A two-helix minibinder against Spiroplasma dUTP diphosphatase

A phenylalanine on the first helix of Spiroplasma dUTP diphosphatase offers an aromatic face in an otherwise largely polar site, flanked by glutamates, lysines and an arginine. We start with a 72-residue minibinder that lays two helices across this surface. Nothing here has been assayed: the structures and every effect on binding are computed predictions.

Target: MLKPEILHFLAQQQRRLDDFIYKKKNIKFDSTISNKKIIAFFVELGEFINEEKSFKFWSQKPSSERSVLLEEYIDGIHFIVSIGNEVGYNFLEYPAATFNKNLSIEIIYFNIIQSLASYILDKTVFNYQNLLRDFLTISQAFDFTEEEIIGAYNKKNKINFNRQEENY

Starting binder: QTPAEREENARALVKVLMRMLKYILRKMDEGEDPEEVEEERQIFKELLRDLIEEYADDPPLVEVLKEILAAV

In silico complex, binder last:
């Protein structure tokens, strides 16, 4: 499970990127932007699931390569951390979580969907923490190391900054 | 931020950066995809330079950041 200092680091980098985007695009933050981030997170969760492929009971195709899964996971991390910053979540206070190795991947996905729905209905720090915990379970289920996550995040963050600087 | 909170945040930051340093150096030593590792190294160096500028008002932290930058 990702440690609080890792989450705090990602949150700090995400805040720098988000602030840059808001300034560059002359965006005023409001509830519309908040809802769009939640929708984007949901889309990225779906893209991870689609590359993971276990739900496709009609197919014998294996999951996509680890690097593809990690990339889709990082896209989700980007949005969930951005949402946490928005709700004022203190990532250094993230509690240690026990990963249950007996959870099926379907239960992991269902838990995320349920906690996402709860957060949408009531955007509290408590409901955010439950959503974050449930989404971070994916990293344990696929043995994504903290180093892999930080490295992939930093690479994606650099790409995101470059794209914004190159926009007209 | 209290002085205690500022020091806790700095310790957390350094811990993460030290782990990234070790990870990059290991990949270099093991000869993993050298083009991709070089890109990762340069991205990490840019991050360190940005952090040095951001924390310019904290000389002890800046010294640690510069040591990490020199090591990567």

On binder helix 1, Leu13 and Val16 rest on that ring, target Phe9, while Lys15 pairs with target Glu5 and Arg19 with target Glu146 and Glu147. Helix 2 presents acidic side chains to target Arg16, Lys155 and Lys158. Each mutant is built on, and compared with, the best design so far, which I call the parent. All substitutions are in the binder.

p.Tyr23Arg/p.Glu46Tyr: a far worse binder, by prediction. In the parent, Tyr23 on helix 1 lies against target Glu147, and Glu46 on helix 2 forms a salt bridge with target Lys158. Arginine might seem a natural partner for a glutamate, but the mutant has no reliable docking. Losing the ring, the salt bridge or both could be responsible.

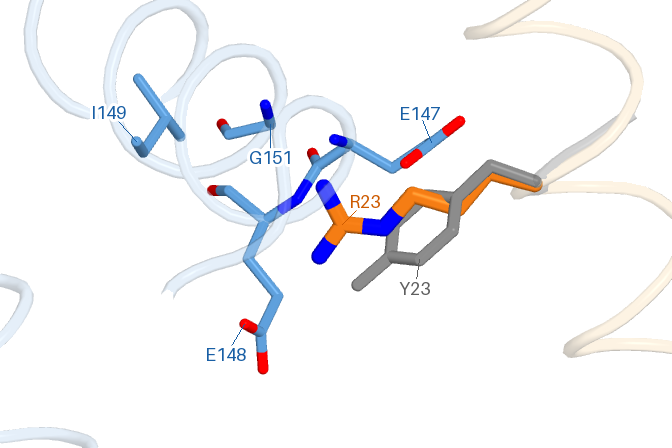
p.Tyr23Arg laid onto the parent's pose near target Glu147 and Gly151, with the old side chain gray, the new one orange and target residues blue. Each close-up shows one of several predicted models, with close polar atoms joined by dashes; the description keeps to bonds found in a majority of the models.

The modeled complex suggests that p.Ala12Asn/p.Glu36Asp/p.Ile43Leu loosens binding relative to the parent. Ala12 only grazes target Glu5 and Leu92, Glu36 has no lasting partner, and Ile43 on helix 2 packs against target Asn154 and Lys155. The mutant's placement is uncertain, so I can only suspect the polar amide near Leu92 or the shifted branch at position 43.

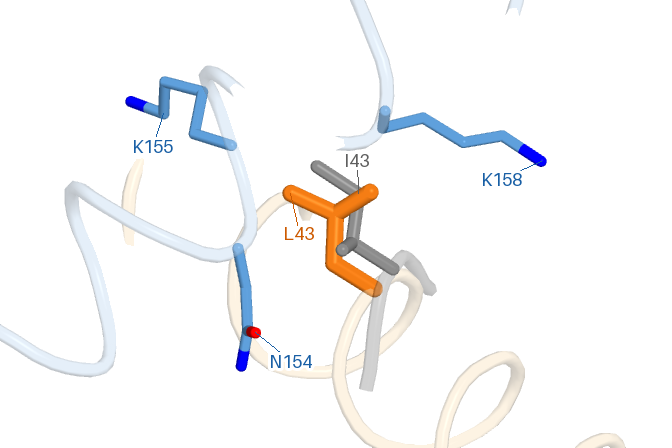
p.Ile43Leu beside target Asn154, Lys155 and Lys158.

The p.Leu17Tyr/p.Ile43Ser/p.Leu51Tyr mutant is predicted to be less able to bind. The two leucines sit at the margins of target Phe9 and Gln13, respectively. Tyrosines need more room, while serine gives up most of the surface Ile43 offers to target Asn154 and Lys155. No convincing complex emerges to tell crowding from lost packing.

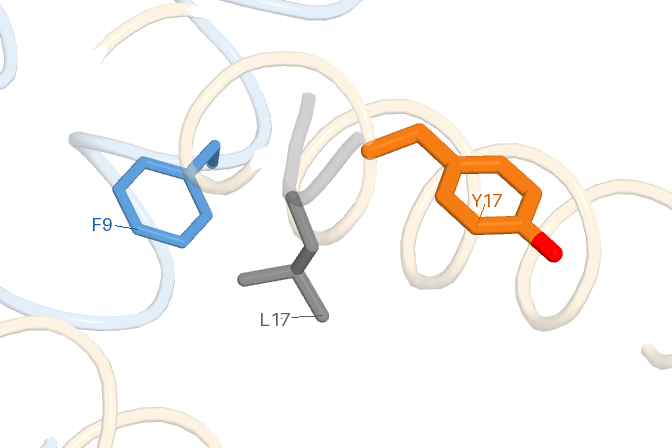
p.Leu17Tyr superposed on the parent's pose next to target Phe9.

With p.Val16Phe/p.Glu36Gln/p.Ile43Ala, the predicted hold on the target is looser. Binder Val16 nestles among target Glu5, Ile6 and Phe9, where a phenyl ring may be too large. Alanine again strips down position 43, whereas position 36 has no steady contact to lose. The binding mode becomes uncertain.

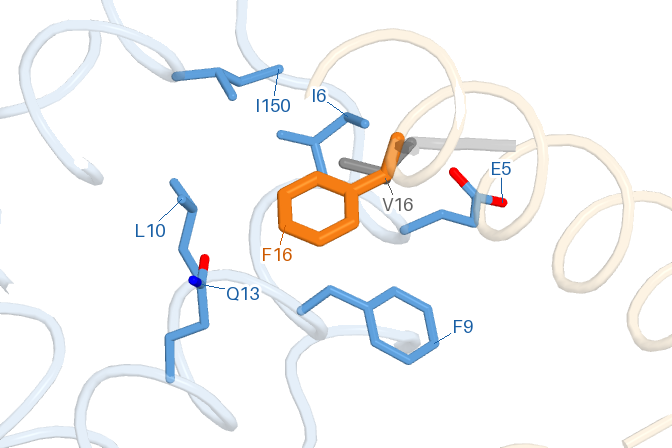
p.Val16Phe among target Glu5, Ile6, Phe9 and Ile150.

p.Asn9Glu/p.Met20Gln/p.Glu36Phe: a better binder, as modeled. On helix 1, Asn9 just brushes target His8 and Leu92, whereas the longer Glu9 packs against His8. Gln20 keeps methionine's contact with target Ile150 and adds a hydrogen bond to the backbone of target Glu147, so its amide seems well suited to this partly polar spot. Phe36 finds no regular partner, but binder Glu39 and Glu40 now pack against target Lys155 and Gly151. The credit cannot be divided, and all three substitutions go into the new parent.

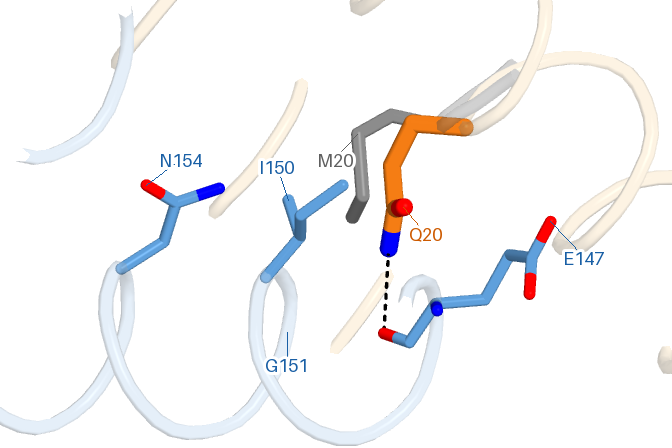
p.Met20Gln with target Glu147, Ile150, Gly151 and Asn154.

Modeling suggests that p.Ala12Ser/p.Val16Gln greatly loosens binding compared with this parent. Both put polar groups near hydrophobic target side chains, position 12 by Leu92 and position 16 by Ile6 and Phe9. Burying such groups without hydrogen-bond partners is costly, which may be why no dependable pose is found.

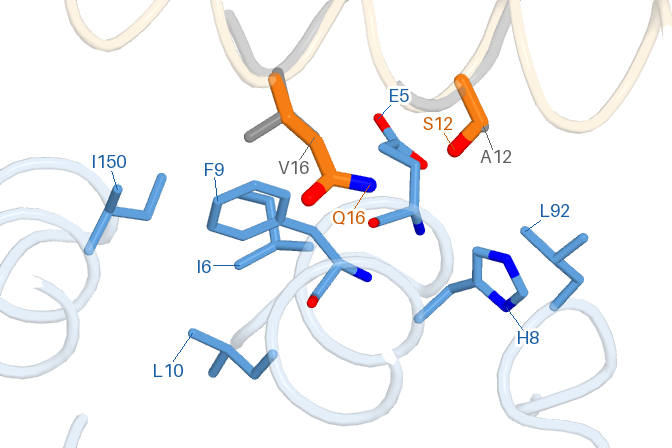
p.Val16Gln and p.Ala12Ser laid onto the parent's pose by target Glu5, Ile6, Phe9 and Leu92.

The p.Glu8Lys/p.Ala12Ile/p.Glu46Asp mutant is expected to be far better able to bind. Where alanine hardly reaches, Ile12 packs against target Glu5 and Leu92. Lys8 lightly touches Leu92, where glutamate had no steady contact, and the shorter Asp46 preserves the salt bridge to target Lys158. Binder Val16 loses its packing on target Glu5, and binder Leu47 its packing on Phe9. Filling the space beside Leu92 is the likeliest gain, though it is not isolated. This becomes the parent.

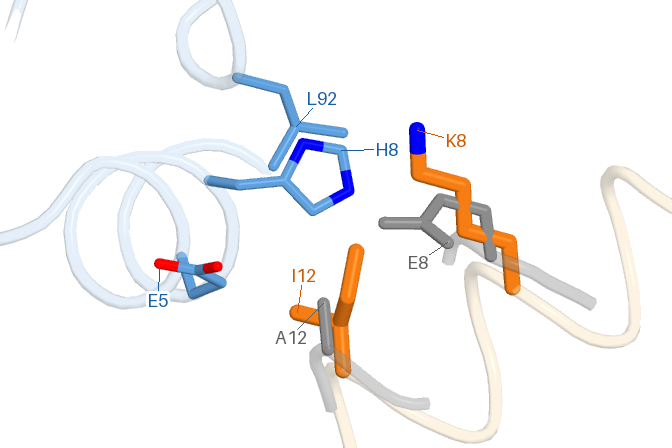
p.Ala12Ile and p.Glu8Lys near target Glu5, His8 and Leu92.

For p.Ile12Thr/p.Tyr23Phe/p.Leu47Gly, the computed grip is much looser. Threonine keeps isoleucine's branching but offers target Leu92 less hydrocarbon, and phenylalanine removes the hydroxyl from the ring lying on target Glu147. Leu47 only skims the target around Phe9 and Asn154, but glycine there could destabilize helix 2. The model cannot place this mutant with confidence.

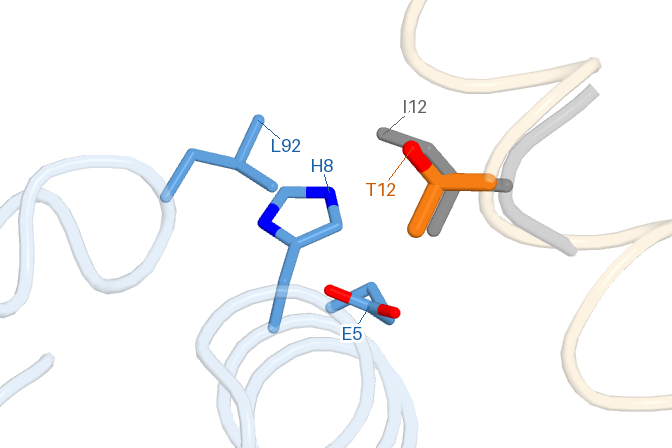
p.Ile12Thr facing target Glu5, His8 and Leu92.

p.Glu39Leu/p.Glu40Asp/p.Leu51Val: a far worse binder in the prediction. Here the complex remains interpretable. Glu39 both packs and forms a salt bridge with target Lys155, whereas the uncharged leucine scarcely touches it. Asp40, a methylene shorter than glutamate, loses target Gly151. Val51 keeps a glancing contact with target Arg16 but not Gln13. Helix 2 appears to need both charge and reach.

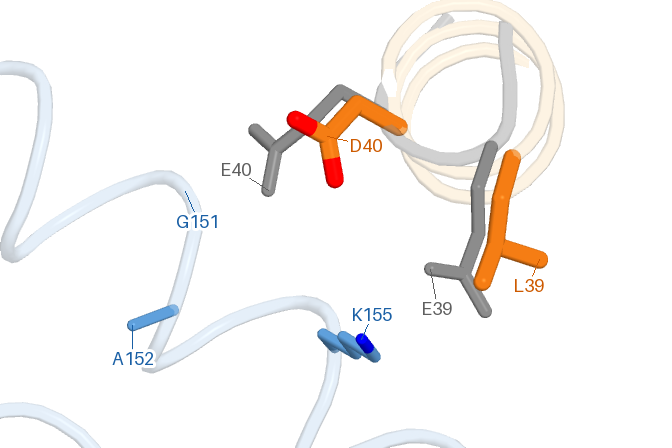
p.Glu40Asp and p.Glu39Leu opposite target Gly151, Ala152 and Lys155.

The model suggests that p.Lys8Phe/p.Lys15Val/p.Val16Leu sharply weakens binding versus the parent. The lysines have only slight contacts at this stage, with target Leu92 and Glu5 respectively, but replacing them removes positive charge near that glutamate. Leucine also reshapes the side chain seated on target Ile6 and Phe9. No trustworthy pose remains to distinguish these effects.

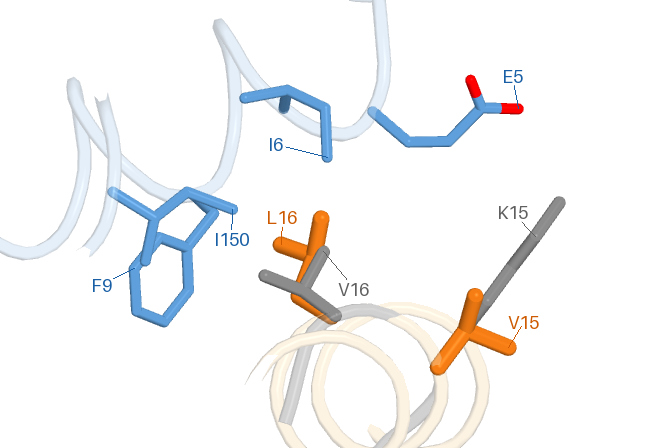
p.Val16Leu and p.Lys15Val superposed on the parent's pose near target Glu5, Ile6, Phe9 and Ile150.

The p.Val16Leu/p.Tyr23Glu mutant is predicted to be much less able to bind. Leucine again takes valine's place against target Ile6 and Phe9, now with the lysines intact. However, Glu23 puts a carboxylate where tyrosine lay on target Glu147, inviting repulsion. Either could explain why the docking is unresolved.

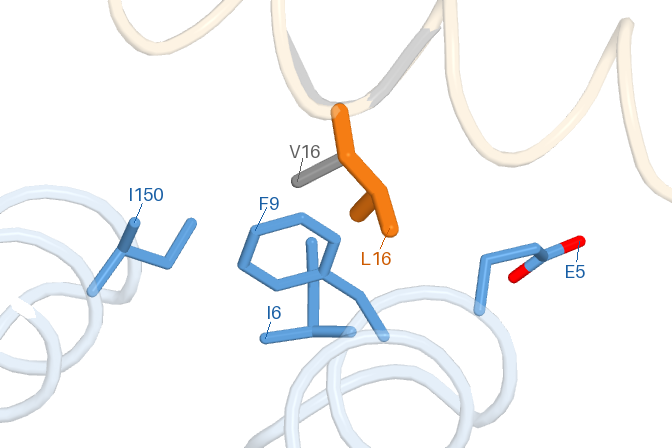
p.Val16Leu laid onto the parent's pose among target Glu5, Ile6, Phe9 and Ile150.

With p.Ile12Leu/p.Glu40Asp, the modeled hold is looser. Leu12 still packs against target Leu92 but no longer against Glu5, and Asp40 once more falls short of target Gly151. Both substitutions are conservative, yet each gives up a contact, suggesting that shape and length matter as well as chemical class.

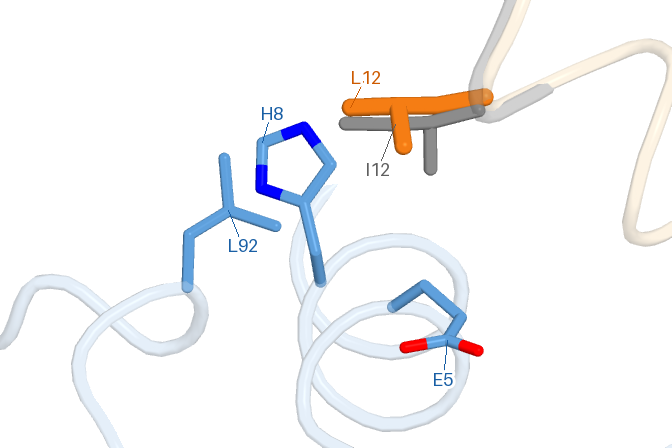
p.Ile12Leu alongside target Glu5, His8 and Leu92.

p.Glu9Ala/p.Val16Ile/p.Gln20Glu: a much poorer predicted binder. In the parent, Glu9 hydrogen-bonds to target His8 and Gln12, which an alanine side chain cannot do. Glu20 replaces the amide that bonds to the backbone of target Glu147 with a negative charge in an already acidic neighborhood, and Ile16 adds bulk against target Ile6 and Phe9. These are plausible liabilities, but there is no firm pose in which to check them.

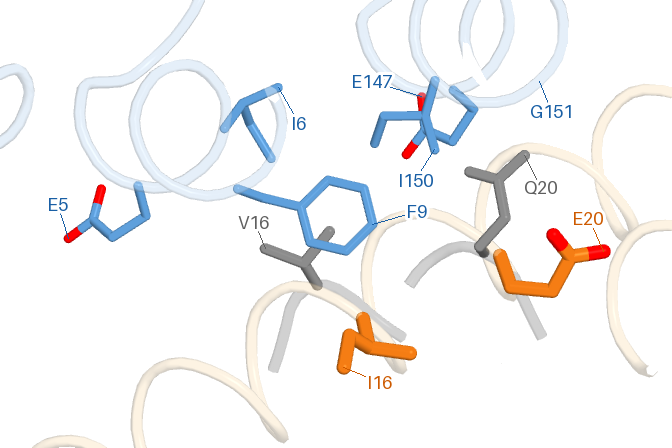
p.Val16Ile and p.Gln20Glu superposed on the parent's pose by target Ile6, Phe9, Glu147 and Ile150.

The calculation suggests that p.Ile12Asn/p.Gln20Ala greatly loosens binding relative to the parent. Asparagine is a polar replacement for the isoleucine resting on target Glu5 and Leu92, and alanine is probably too short for either target Ile150 or the Glu147 backbone. With both ends of this stretch of helix 1 altered, the binder finds no clear seat.

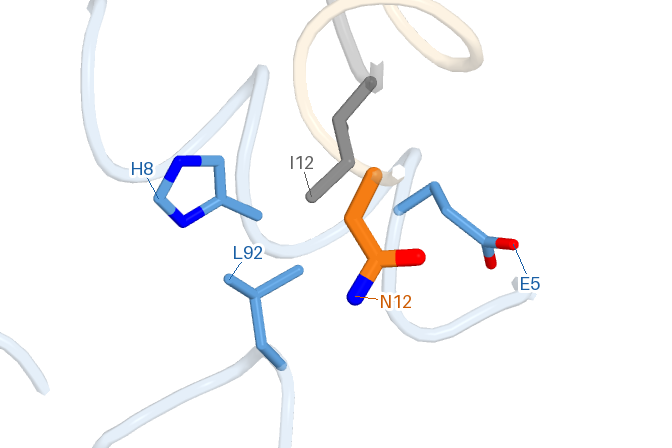
p.Ile12Asn near target Glu5, His8 and Leu92.

The p.Leu21Ala/p.Met28Arg mutant is expected to be better able to bind. Neither of these helix 1 positions has a steady target contact, before or after. Elsewhere, binder Ile43 gains packing on target Lys158, while binder Glu39 loses its packing on Lys155. A small adjustment between the helices is conceivable, but the contacts do not really explain the gain. Both substitutions are carried forward.

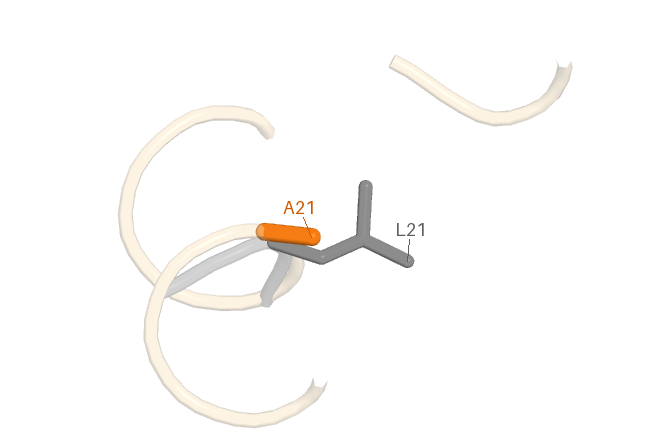
p.Leu21Ala, with no target residue close enough to be drawn.

For p.Val16Leu/p.Arg19Asn/p.Tyr23Leu, the predicted grip is far looser. Arg19 sits near the like charge of target Lys3, but it bridges to target Glu146 and Glu147, and asparagine has neither the length nor the charge to do so. The mutant also loses the ring on Glu147 and enlarges the residue on target Ile6 and Phe9. No credible complex results.

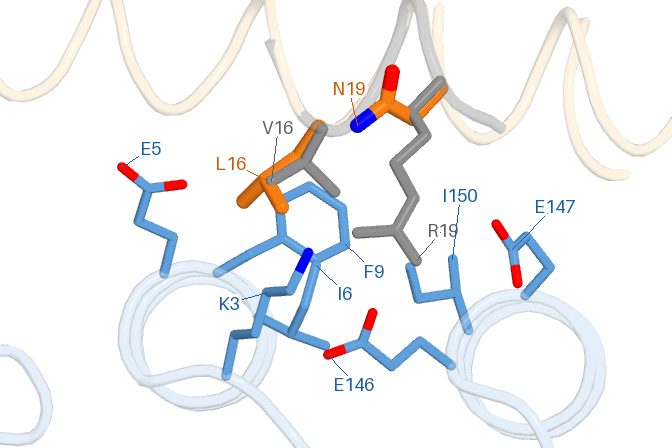
p.Val16Leu and p.Arg19Asn laid onto the parent's pose near target Lys3, Ile6, Phe9, Glu146 and Glu147.

p.Arg19Lys/p.Ile43Glu/p.Leu47Val: a far worse binder, as computed. Lys19 retains the salt bridges to target Glu146 and Glu147, so I would look first at helix 2. Ile43 spans target Asn154, Lys155 and Lys158, whereas Glu43 packs only on Lys155 and forms no salt bridge despite the nearby lysines. Val47 picks up packing on Asn154 but drops leucine's light contacts with target Phe9 and Gln13. Lost hydrophobic coverage is a reasonable, unproven explanation.

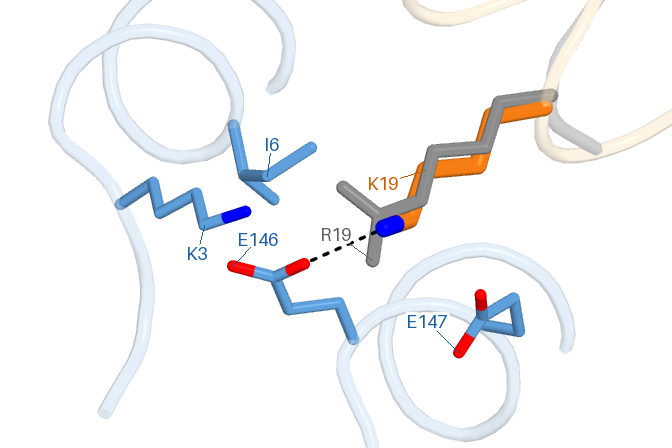
p.Arg19Lys among target Lys3, Ile6, Glu146 and Glu147.

The modeled complex suggests that p.Asp33Gly/p.Phe44Leu tightens binding versus the parent. Position 33, in the connecting loop, has no steady target contact either way, and Leu44 gives up phenylalanine's faint touch on target Asn154. Elsewhere, binder Glu9 gains a backbone hydrogen bond with target Gln12, Val16 packs on target Ile150, and Leu51 on target Arg16. Gln20 and Ile43 lose packing on target Glu147 and Lys158, respectively. Perhaps a more permissive turn and a smaller side chain let the helices resettle. This is the new parent.

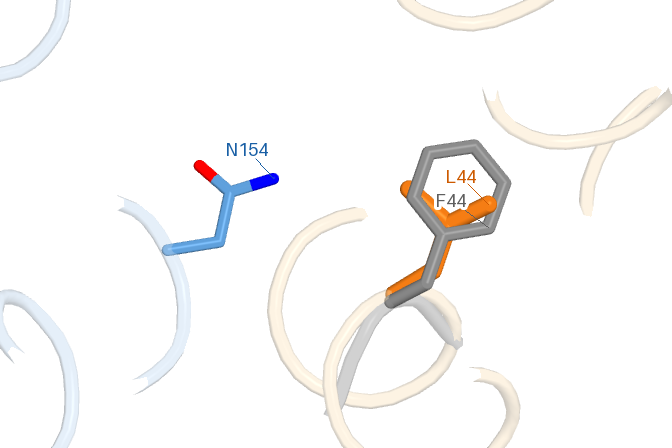
p.Phe44Leu near target Asn154.

The p.Ile12Ala/p.Phe36Asp mutant is predicted to be far less able to bind. In this parent Ile12 packs on target His8 and Leu92, while alanine packs only on Glu5. Binder Glu9 loses its hydrogen bonds to target His8 and Gln12, and binder Val16 and Leu47 regain their early packing on target Glu5 and Phe9. This suggests that isoleucine helps set the position of helix 1, although Asp36, which has no steady target contact, may contribute indirectly.

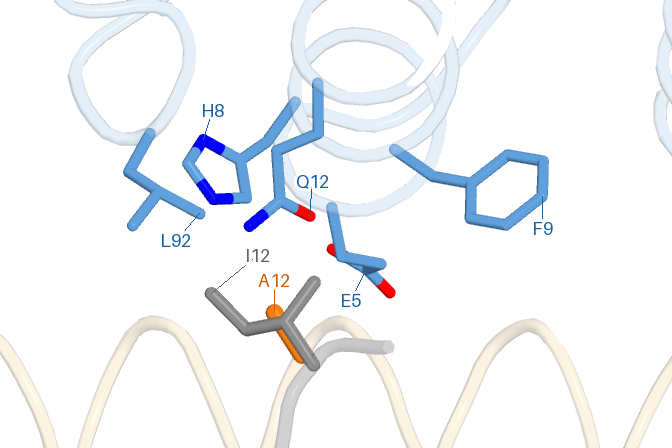
p.Ile12Ala with target Glu5, His8, Phe9, Gln12 and Leu92.

The best design overall is therefore the one completed by p.Asp33Gly/p.Phe44Leu. It carries p.Glu8Lys/p.Asn9Glu/p.Ala12Ile/p.Met20Gln/p.Leu21Ala/p.Met28Arg/p.Asp33Gly/p.Glu36Phe/p.Phe44Leu/p.Glu46Asp and is predicted, with a confidently modeled interface, to bind far better than the starting design.

Final binder: QTPAEREKEARILVKVLMRQAKYILRKRDEGEGPEFVEEERQILKDLLRDLIEEYADDPPLVEVLKEILAAV

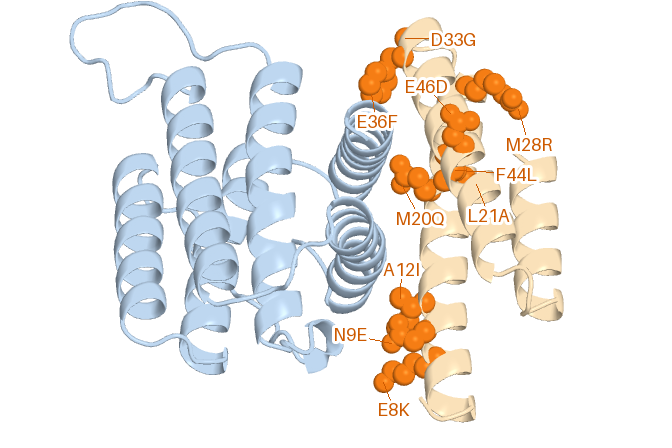
The final complex, with the target pale blue, the binder pale orange and the side chains that differ from the start as orange spheres.

Since substitutions always come in groups, the preferences at single positions are inferences. On helix 1, the predictions favor a closely fitted hydrophobic center: Leu13, Val16 and Leu17 on target Phe9, with the valine also meeting Ile6 and Ile150, and Ile12 against target His8 and Leu92. Around it they favor polar side chains with specific partners: Glu9 for target His8 and Gln12, Lys15 for Glu5, a long cation at position 19 for Glu146 and Glu147, a neutral Gln20 for the Glu147 backbone, and Tyr23 lying on Glu147.

On helix 2, they favor Ile43 against target Asn154 and Lys155, and Leu51 against Arg16. Acidic residues surround these: Glu39 for target Lys155, Glu40 reaching Gly151, Asp46 beside Lys158, and Glu54 for Arg16.

The predictions argue against replacing Val16, Tyr23 or Ile43, since every mutant that does so fares worse, even with a close chemical relative. They also disfavor small or polar residues at position 12, an acid facing target Glu147, and shortening Glu40. They do reward some substitutions away from the interface, so the binder's loop and non-contacting positions deserve attention too.